# Fitting a nanobody to pyruvate synthase subunit PorC

The nanobody covers a mixed surface on bacterial pyruvate synthase subunit PorC: the exposed side of a helix, a neighbouring strand with aromatic side chains, and the loops around them. Every effect on binding described here, like every structure, is computed rather than measured.

Target sequence: MRYMDSIIAGFGGQGVMLIGNLLAYAGMKDGLNVTYIPVYGPEMRGGTANCTVVLSEEDIGSPIIRCPKSLIAMNRPSLDKFQPRVVDNGIHIINSSLIDMDLADTARLKCFGVPCNDIADELGNTRMANMVAIGAFVQASGIIPLDAVIGSLENVISPRYHKLIPANTKAIEAGAKHVA

Starting nanobody: EVQLVESGGGVVQPGRSLRLSCAASGFTFRDYYMHWVRQAPGKGLEWIGNILFFGFALYNPSLKSLVTISRDDSTNTLYLQMNSLRAEDTAIYYCARDNGLTFSTGDPWYHLDSWGKGTLVTVSS

Predicted starting complex, target first:
Amino acid sequence: MRYMDSIIAGFGGQGVMLIGNLLAYAGMKDGLNVTYIPVYGPEMRGGTANCTVVLSEEDIGSPIIRCPKSLIAMNRPSLDKFQPRVVDNGIHIINSSLIDMDLADTARLKCFGVPCNDIADELGNTRMANMVAIGAFVQASGIIPLDAVIGSLENVISPRYHKLIPANTKAIEAGAKHVA
Amino acid sequence: EVQLVESGGGVVQPGRSLRLSCAASGFTFRDYYMHWVRQAPGKGLEWIGNILFFGFALYNPSLKSLVTISRDDSTNTLYLQMNSLRAEDTAIYYCARDNGLTFSTGDPWYHLDSWGKGTLVTVSS
Repeated sequence: MRYMDSIIAGFGGQGVMLIGNLLAYAGMKDGLNVTYIPVYGPEMRGGTANCTVVLSEEDIGSPIIRCPKSLIAMNRPSLDKFQPRVVDNGIHIINSSLIDMDLADTARLKCFGVPCNDIADELGNTRMANMVAIGAFVQASGIIPLDAVIGSLENVISPRYHKLIPANTKAIEAGAKHVA
Repeated sequence: EVQLVESGGGVVQPGRSLRLSCAASGFTFRDYYMHWVRQAPGKGLEWIGNILFFGFALYNPSLKSLVTISRDDSTNTLYLQMNSLRAEDTAIYYCARDNGLTFSTGDPWYHLDSWGKGTLVTVSS
């Protein structure tokens, strides 16, 4: 029975909410029940943004996740805030371009250092670090096929950016390859 | 200038339905995710749901059976249908535009970047 929950967190300009919406859409298209809860409010001090995604073959009983099974941390403040909450042996995708891996709780968690910004830059656009991160997460968690995420890009990315789908595809694939 | 104007609020009896509208102007509506958020008296903000391009919507699981979000890109209008209203649904209902799904680099934080003034729904006998 497939189940995963994740907190995705980072700076607002890092596309954190796009990761969440893409996972939710792809999960639904792959036959899972999904929930998605973005954090919003008038005061997001420190510039952090986060969302919670739940993907489950069975009905989701509690959409509020205090202790997530996985975390995607795109910056240091997000790691500091959310790493302590991840369950023991949980999956932790860490953007090692911006986060010193010495901060990773490797004794307790399955940590994957993914240099998301560096990989995106090597592919020609540093703004695709979020796509590297989701590729790595999907590979490490196995919750849905990578092709389900790639196939969902046209439904989740704004139509004005559809010409970038091939580049986003390469970023997702590179992230997955990095943790394979 | 970005403008979001909610309408359709008012006093409604428990068990009834109500449809809220949000008229959008000043931006290319079809290129943005849109959200509904509410705030009950004395409470914090509660996310109701969003709607993506092509009509795919995600909902707060606690409200999923009670609400439906839709959009009409030809009239730049966002809708919230609420059914079987209860006293606890009394709140100010806001529509909001989502800025965090653009690939903008000028904003270090992700937020609902434009909000309407809200429309009050009072569920009362």

Numbering is sequential along each chain and follows no antibody scheme. Initially, the binder's CDR2 lies across target Asn21 to Met28 and Asn155 to Pro159, its framework meets the target strand around Tyr36, and its CDR3 reaches target Leu18, Tyr40, Gly47 and Tyr161. Each design is made from the best one so far, called the parent sequence.

## 1. Leu58→Lys/Trp109→Asn

The Leu58→Lys/Trp109→Asn variant is predicted to be a weaker binder than the parent sequence. Binder Leu58 rests against target Ala24 and Tyr36, and binder Trp109 against target Gly47. The variant cannot be placed reliably, so its contacts are unknown. Polar side chains plausibly fit this packing poorly, though either edit could be responsible.

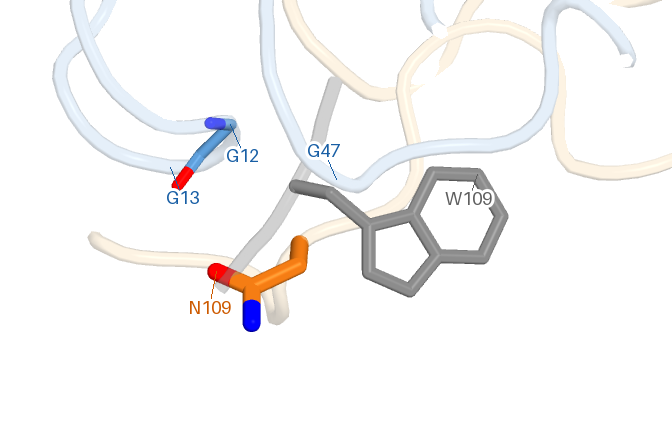
Binder Trp109→Asn, old side chain gray and new orange, with target Gly12, Gly13 and Gly47 in blue. Each close-up shows one of several predicted models, with close polar atoms joined by dashes; only those that persist from model to model count as bonds in the text.

## 2. Phe53→Lys/Thr102→Tyr

This variant's affinity is estimated to be far lower than that of the parent sequence. Binder Phe53 lies along target Val156 to Pro159, while binder Thr102 has no steady partner. No trustworthy pose emerges afterwards. Lysine may put a charge where nonpolar packing is preferred, or tyrosine may be too bulky for its place in CDR3.

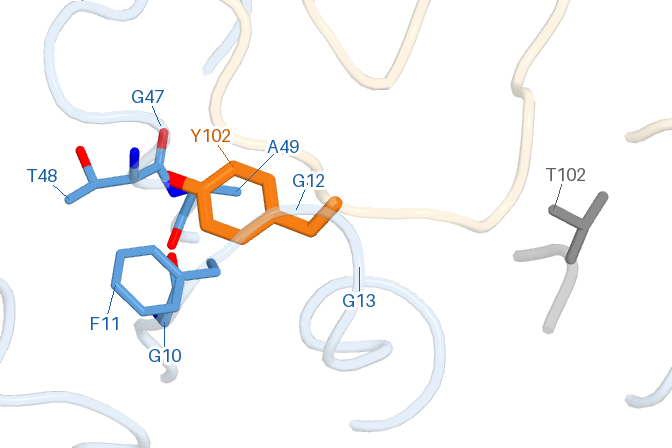
Binder Thr102→Tyr, laid onto the earlier pose, with target Gly10 to Gly13 and Gly47 to Ala49.

## 3. Tyr33→Leu/Thr102→Trp

The modelled complex bearing Tyr33→Leu/Thr102→Trp is likely looser than with the parent sequence. Binder Tyr33 leans on target Asn21 and hydrogen-bonds to the backbone of target Val156. A leucine side chain cannot make that bond, but the new pose is too uncertain to separate this loss from the added bulk of tryptophan.

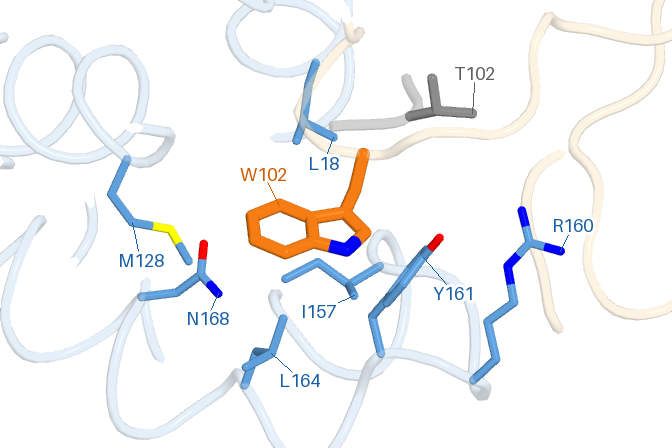
Binder Thr102→Trp with target Leu18, Met128, Ile157, Tyr161 and Leu164.

## 4. Leu52→Phe/Leu101→Tyr

Taken as a pair, Leu52→Phe/Leu101→Tyr appears to favor predicted binding greatly. Both leucines only graze the target. Binder Phe52 now sits against target Asn21, Tyr25 and Val156, bridging the two stretches that CDR2 covers. Binder Tyr101 meets target Leu18 and Tyr161 and hydrogen-bonds to target Asn168.

The larger rings probably fill space the leucines leave open, although their separate shares are unknown. Both edits enter the parent sequence.

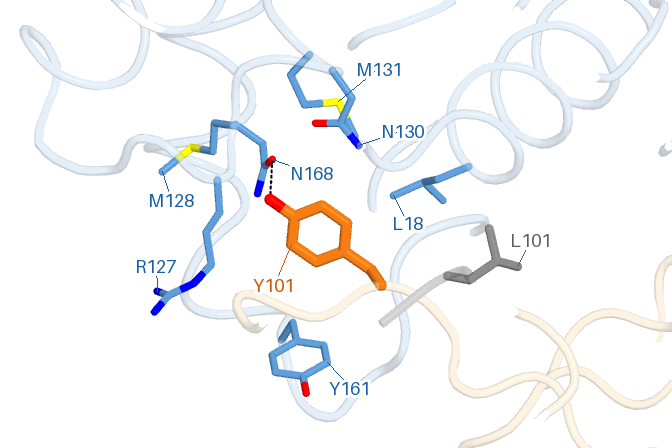
Binder Leu101→Tyr with target Leu18, Met128, Tyr161 and Asn168.

## 5. Tyr33→Phe/Phe53→Met

The Tyr33→Phe/Phe53→Met variant is computed to be a much weaker binder than the parent sequence. Binder Phe33 touches target Asn21 and Val156 but has no hydroxyl for the backbone bond. Binder Met53 keeps target Asn155 and Val156 while giving up Ile157 to Pro159, and the backbone of binder Asp31 loses its bond to target Ser158. The edits seem jointly to loosen the hold on this target loop.

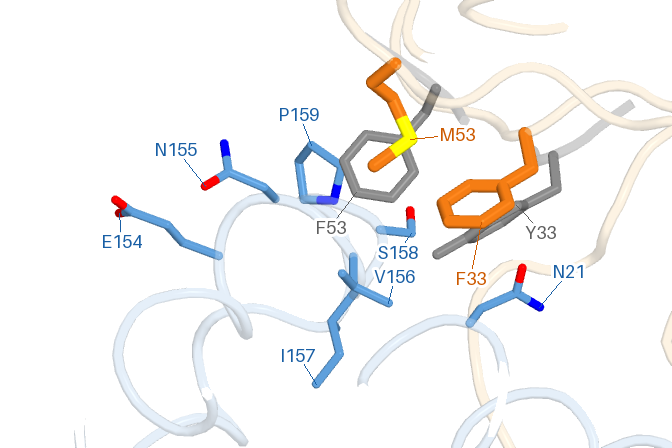
Binder Tyr33→Phe/Phe53→Met with target Asn21 and Glu154 to Pro159.

## 6. Phe53→Pro/Trp109→Arg

Affinity with Phe53→Pro/Trp109→Arg is estimated to be higher than that of the parent sequence. Of the phenylalanine's broad footprint, binder Pro53 retains only target Pro159. Binder Arg109 just brushes target Gly46, where tryptophan covers Met44 to Gly47.

Those losses do not explain the gain. However, binder Phe54 now reaches target Pro159 and His162, and binder Tyr33 settles against target Asn21, so proline may shape CDR2 in a way that seats nearby rings better. Both edits are carried forward.

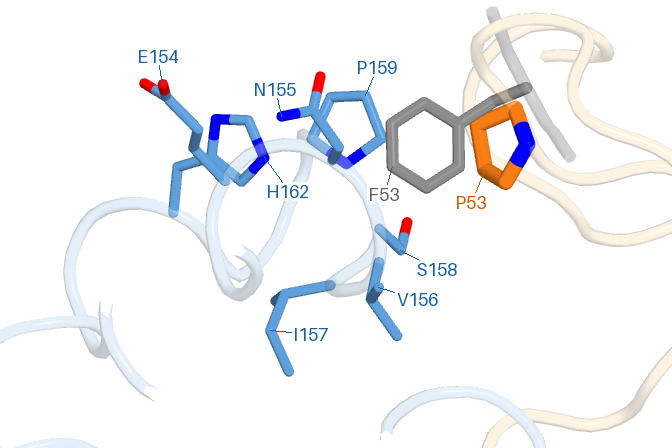
Binder Phe53→Pro with target Glu154 to Pro159 and His162.

## 7. Tyr33→Met/Tyr101→Met

The complex bearing Tyr33→Met/Tyr101→Met is expected to be far looser than with the parent sequence. Binder Met33 stays against target Asn21 but loses the bond to target Val156, and binder Pro53 and Phe54 let go of target Pro159 and His162, respectively. Binder Tyr101 only skims target Leu18 in this parent, and methionine's contacts are similarly faint. That makes position 33 the likelier cause.

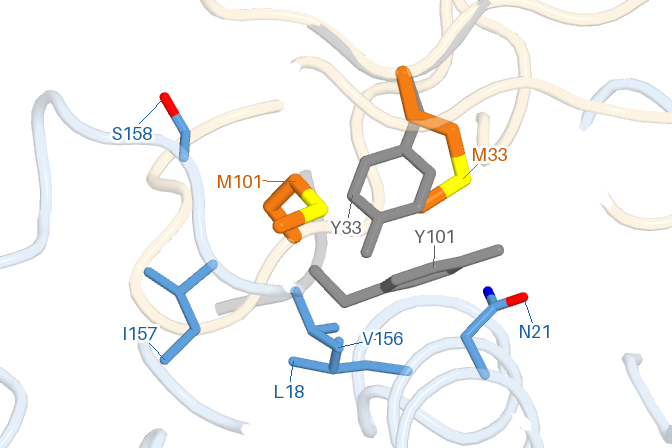
Binder Tyr33→Met/Tyr101→Met, the old binder laid onto the new pose, with target Leu18, Asn21 and Val156.

## 8. Phe54→Asn/Leu112→Phe

Taken together, Phe54→Asn/Leu112→Phe appears to be about binding-neutral in the prediction. Binder Asn54 trades packing against target Asn155, Pro159 and His162 for a hydrogen bond to the Asn155 backbone. Binder Phe112 meets target Tyr40, as leucine does. Gains and losses may simply balance, and the parent sequence stays unchanged.

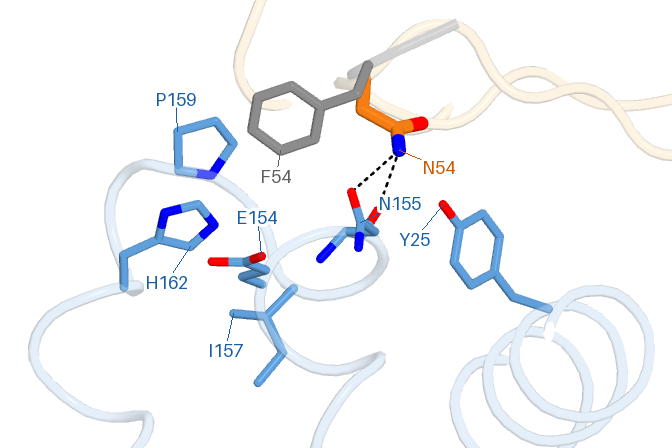
Binder Phe54→Asn with target Asn155, Pro159 and His162.

## 9. Phe103→Tyr/Gly106→Pro

The Phe103→Tyr/Gly106→Pro variant is predicted to be a stronger binder than the parent sequence. Binder Phe103 has no settled contact in the parent, whereas Tyr103 nestles among target Arg127, Met128, Tyr161, Leu164 and Asn168 and hydrogen-bonds to that asparagine. Nearby, binder Tyr101 gains a bond to the backbone of target Arg127.

Tyrosine seems to suit a site that offers both packing surface and a polar partner. Binder position 106 makes no lasting contact before or after, though proline could help by stiffening CDR3. Both edits are kept.

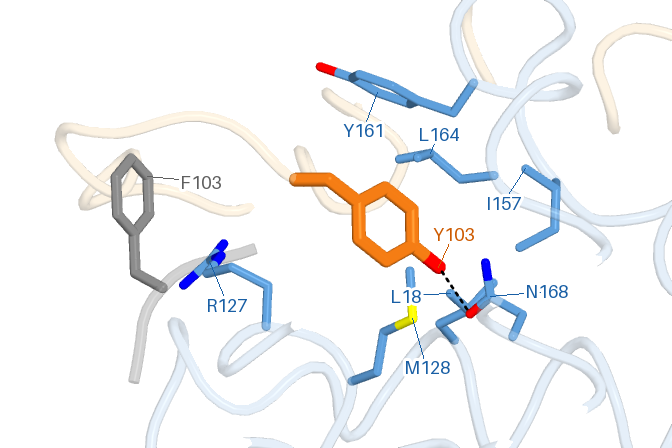
Binder Phe103→Tyr, the old binder laid onto the new pose, with target Arg127, Met128, Tyr161, Leu164 and Asn168.

## 10. Leu58→Asn/Tyr103→His

This variant's estimated affinity is far below that of the parent sequence. The edits replace binder Leu58, which covers target Ala24 and Tyr36, and binder Tyr103, which bonds to target Asn168. With no dependable pose, we can only infer that asparagine is too polar for the first site, or histidine too short for the second.

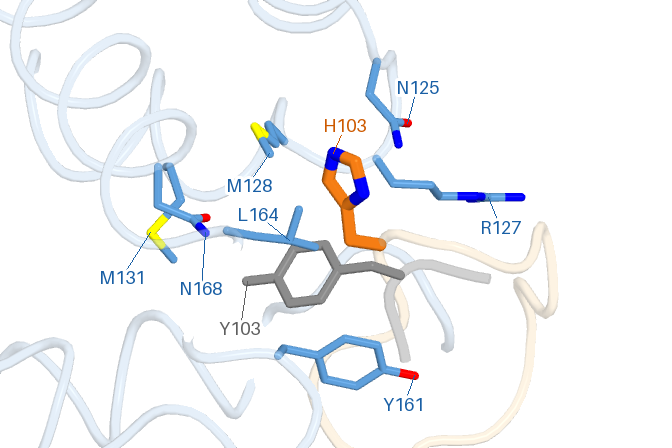
Binder Tyr103→His with target Arg127, Met128, Tyr161 and Asn168.

## 11. Phe54→Lys/Leu112→Ser

The predicted complex bearing Phe54→Lys/Leu112→Ser is likely looser than with the parent sequence. Binder Lys54 exchanges the ring's packing for a bond to the backbone of target Glu154. Binder Leu112 lies against target Tyr40 and Met44, but serine merely grazes target Arg45. The pose shifts, and binder Val37 and Leu45 also leave target Met44, so uncovering that methionine may be part of the cost.

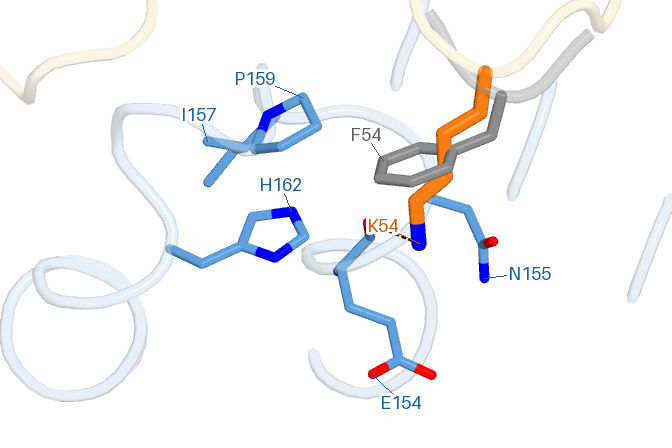
Binder Phe54→Lys with target Glu154, Asn155, Pro159 and His162.

## 12. Tyr33→Thr/Asp107→Arg

As a pair, Tyr33→Thr/Asp107→Arg appears to disfavor computed binding heavily. The short binder Thr33 holds neither target Asn21 nor Val156, and binder Asn50 loses its own bond to target Asn21. Binder Asp107 forms a salt bridge with target Arg127, whereas arginine reverses the charge and only brushes target Gly13. Either loss could matter.

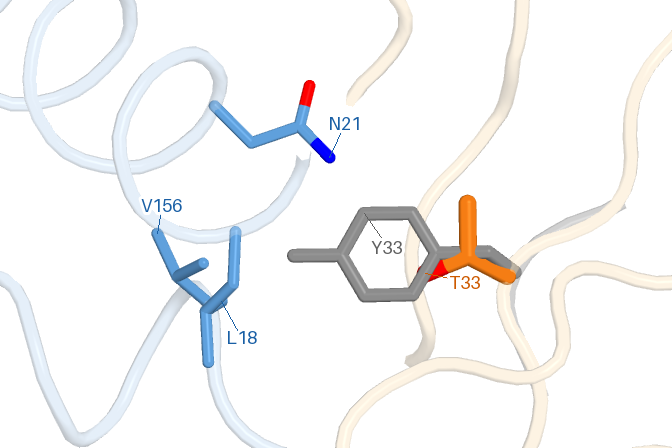
Binder Tyr33→Thr with target Leu18, Asn21 and Val156.

## 13. Phe52→Leu/Tyr110→Asp

The Phe52→Leu/Tyr110→Asp variant is modelled as a much weaker binder than the parent sequence. Binder Leu52 keeps target Val156 but falls short of target Asn21 and Tyr25. Binder Tyr110 lies against target Arg45, while aspartate finds no steady partner despite its complementary charge. The result agrees with design 4 in suggesting that phenylalanine fills position 52 better, though neither design isolates it.

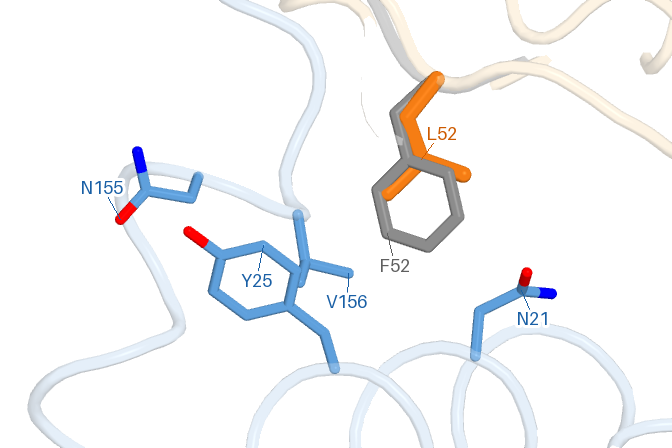
Binder Phe52→Leu with target Asn21, Tyr25 and Val156.

## 14. Pro53→Gln/His111→Phe

Affinity with Pro53→Gln/His111→Phe is estimated to be far lower than that of the parent sequence. Binder Gln53 still touches target Pro159. Binder His111 fits against target Gly12, Tyr40 and Ala49 and makes a backbone-to-backbone bond with target Arg45; phenylalanine instead meets target Met17, Pro38 and Tyr40 without that bond. Binder Phe52 also leaves target Asn21 and Tyr25, suggesting a disturbance that spreads beyond the edited residues.

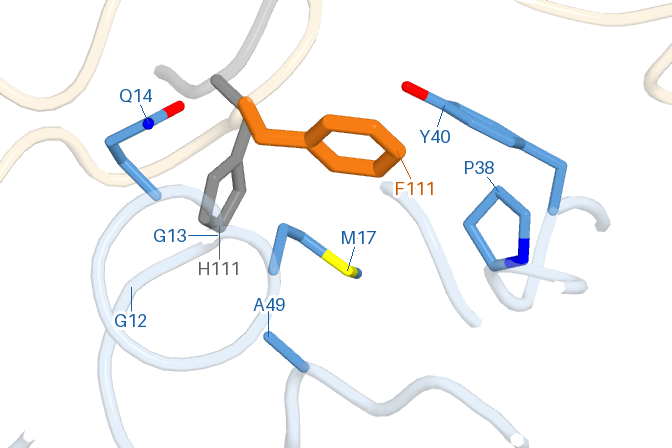
Binder His111→Phe with target Gly12, Met17, Pro38, Tyr40 and Ala49.

## 15. Asn50→Ser/Phe52→His

The complex bearing Asn50→Ser/Phe52→His is predicted to be much looser than with the parent sequence. Both original binder residues engage target Asn21, the asparagine by a hydrogen bond and the phenylalanine by packing. The variant's placement is unresolved. Serine may be too short for the bond, and histidine too polar to sit well between target Tyr25 and Val156.

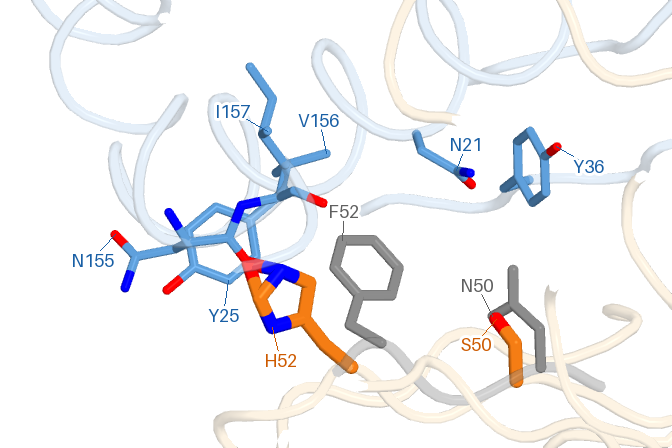
Binder Asn50→Ser/Phe52→His with target Asn21, Tyr25, Tyr36 and Val156.

## 16. Asp98→Val/Thr102→Glu

In combination, Asp98→Val/Thr102→Glu appears to disfavor predicted binding strongly. Binder position 98 hardly reaches target Tyr40 with either side chain. Binder Glu102 keeps target Tyr161 and bonds to target Ser158, but threonine's backbone bond to target Arg127 is gone. The pose moves, separating binder Val37 and Leu45 from target Met44, and binder Asn99 from target Arg160. The new bond apparently cannot pay for that rearrangement.

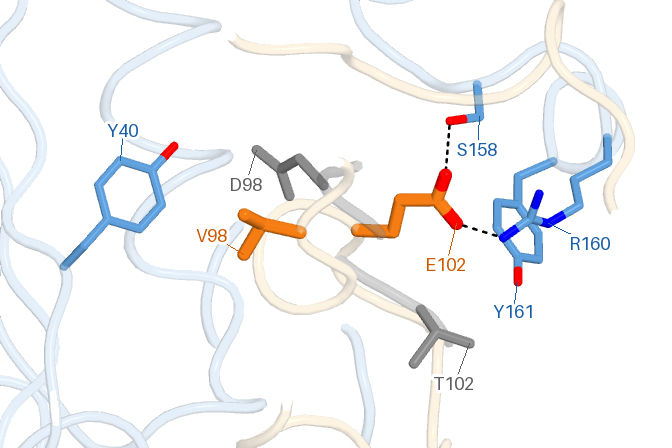
Binder Asp98→Val/Thr102→Glu, the old binder laid onto the new pose, with target Tyr40, Ser158, Arg160 and Tyr161.

## 17. Phe52→Tyr/Phe54→Met

The Phe52→Tyr/Phe54→Met variant is expected to be a weaker binder than the parent sequence. Binder Tyr52 preserves the ring's packing and adds a bond to the backbone of target Asn21. Binder Met54 keeps target Asn155 and Pro159 but misses His162. In CDR1, binder Asp31 and Tyr32 lose their bonds to target Ser158 and Arg160, respectively. These losses may outweigh the gains, although the contacts do not settle it.

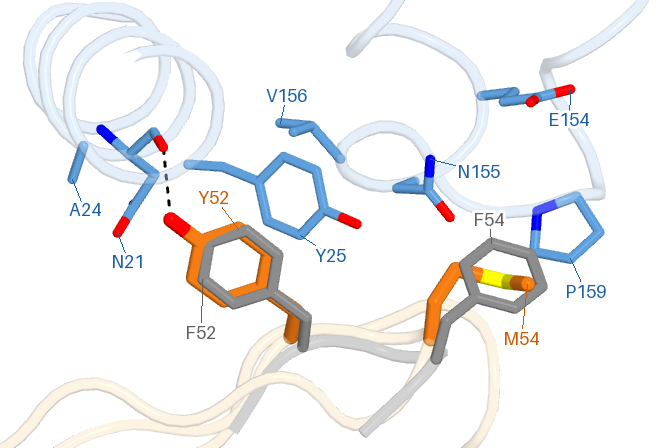
Binder Phe52→Tyr/Phe54→Met with target Asn21, Tyr25, Asn155, Val156 and Pro159.

## What PorC wants from a binder

The best sequence overall is design 9, which carries Leu52→Phe/Phe53→Pro/Leu101→Tyr/Phe103→Tyr/Gly106→Pro/Trp109→Arg. It is predicted to bind far better than the start, with a confidently modelled interface.

Final nanobody: EVQLVESGGGVVQPGRSLRLSCAASGFTFRDYYMHWVRQAPGKGLEWIGNIFPFGFALYNPSLKSLVTISRDDSTNTLYLQMNSLRAEDTAIYYCARDNGYTYSTPDPRYHLDSWGKGTLVTVSS

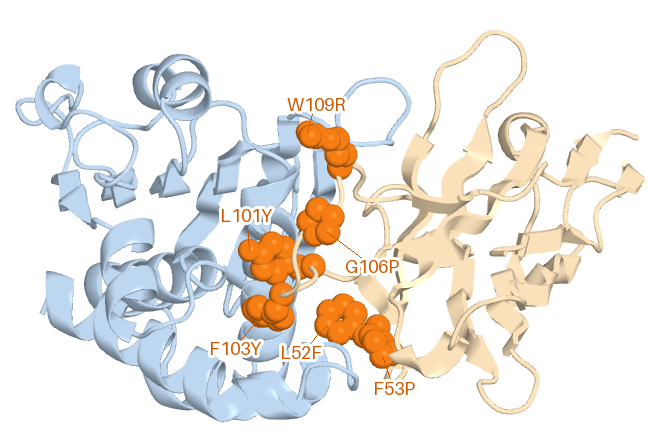
The whole final complex, target pale blue and binder pale orange, with side chains that differ from the start as orange spheres.

Because edits come in pairs, preferences at single positions remain inferences. Around target Asn21 and Val156, the predictions favor binder Tyr33 for its hydroxyl, Asn50 for its amide and Phe52 for its nonpolar ring. They also favor binder Leu58 against target Ala24 and Tyr36, and binder Pro53 and Phe54 beside target Pro159, although asparagine at 54 is tolerated alongside phenylalanine at 112.

In CDR3, they favor tyrosines at 101 and 103, which combine packing with hydrogen bonds to target Arg127 and Asn168. A small threonine fits between them, and an acidic residue at 107 complements target Arg127. Binder His111 and a hydrophobic residue at 112 cover target Tyr40, while the framework helps enclose target Met44. Binder Pro106 and Arg109 arrive in improved designs but have no clear contact role.

The predictions argue against replacing binder Tyr33 or Phe52, putting long flexible side chains at 53, making 58 or 112 polar, enlarging 102, or reversing the charge at 107. They favor a new hydrogen bond when it comes with added packing, and show no gain when it comes at the expense of the surrounding fit.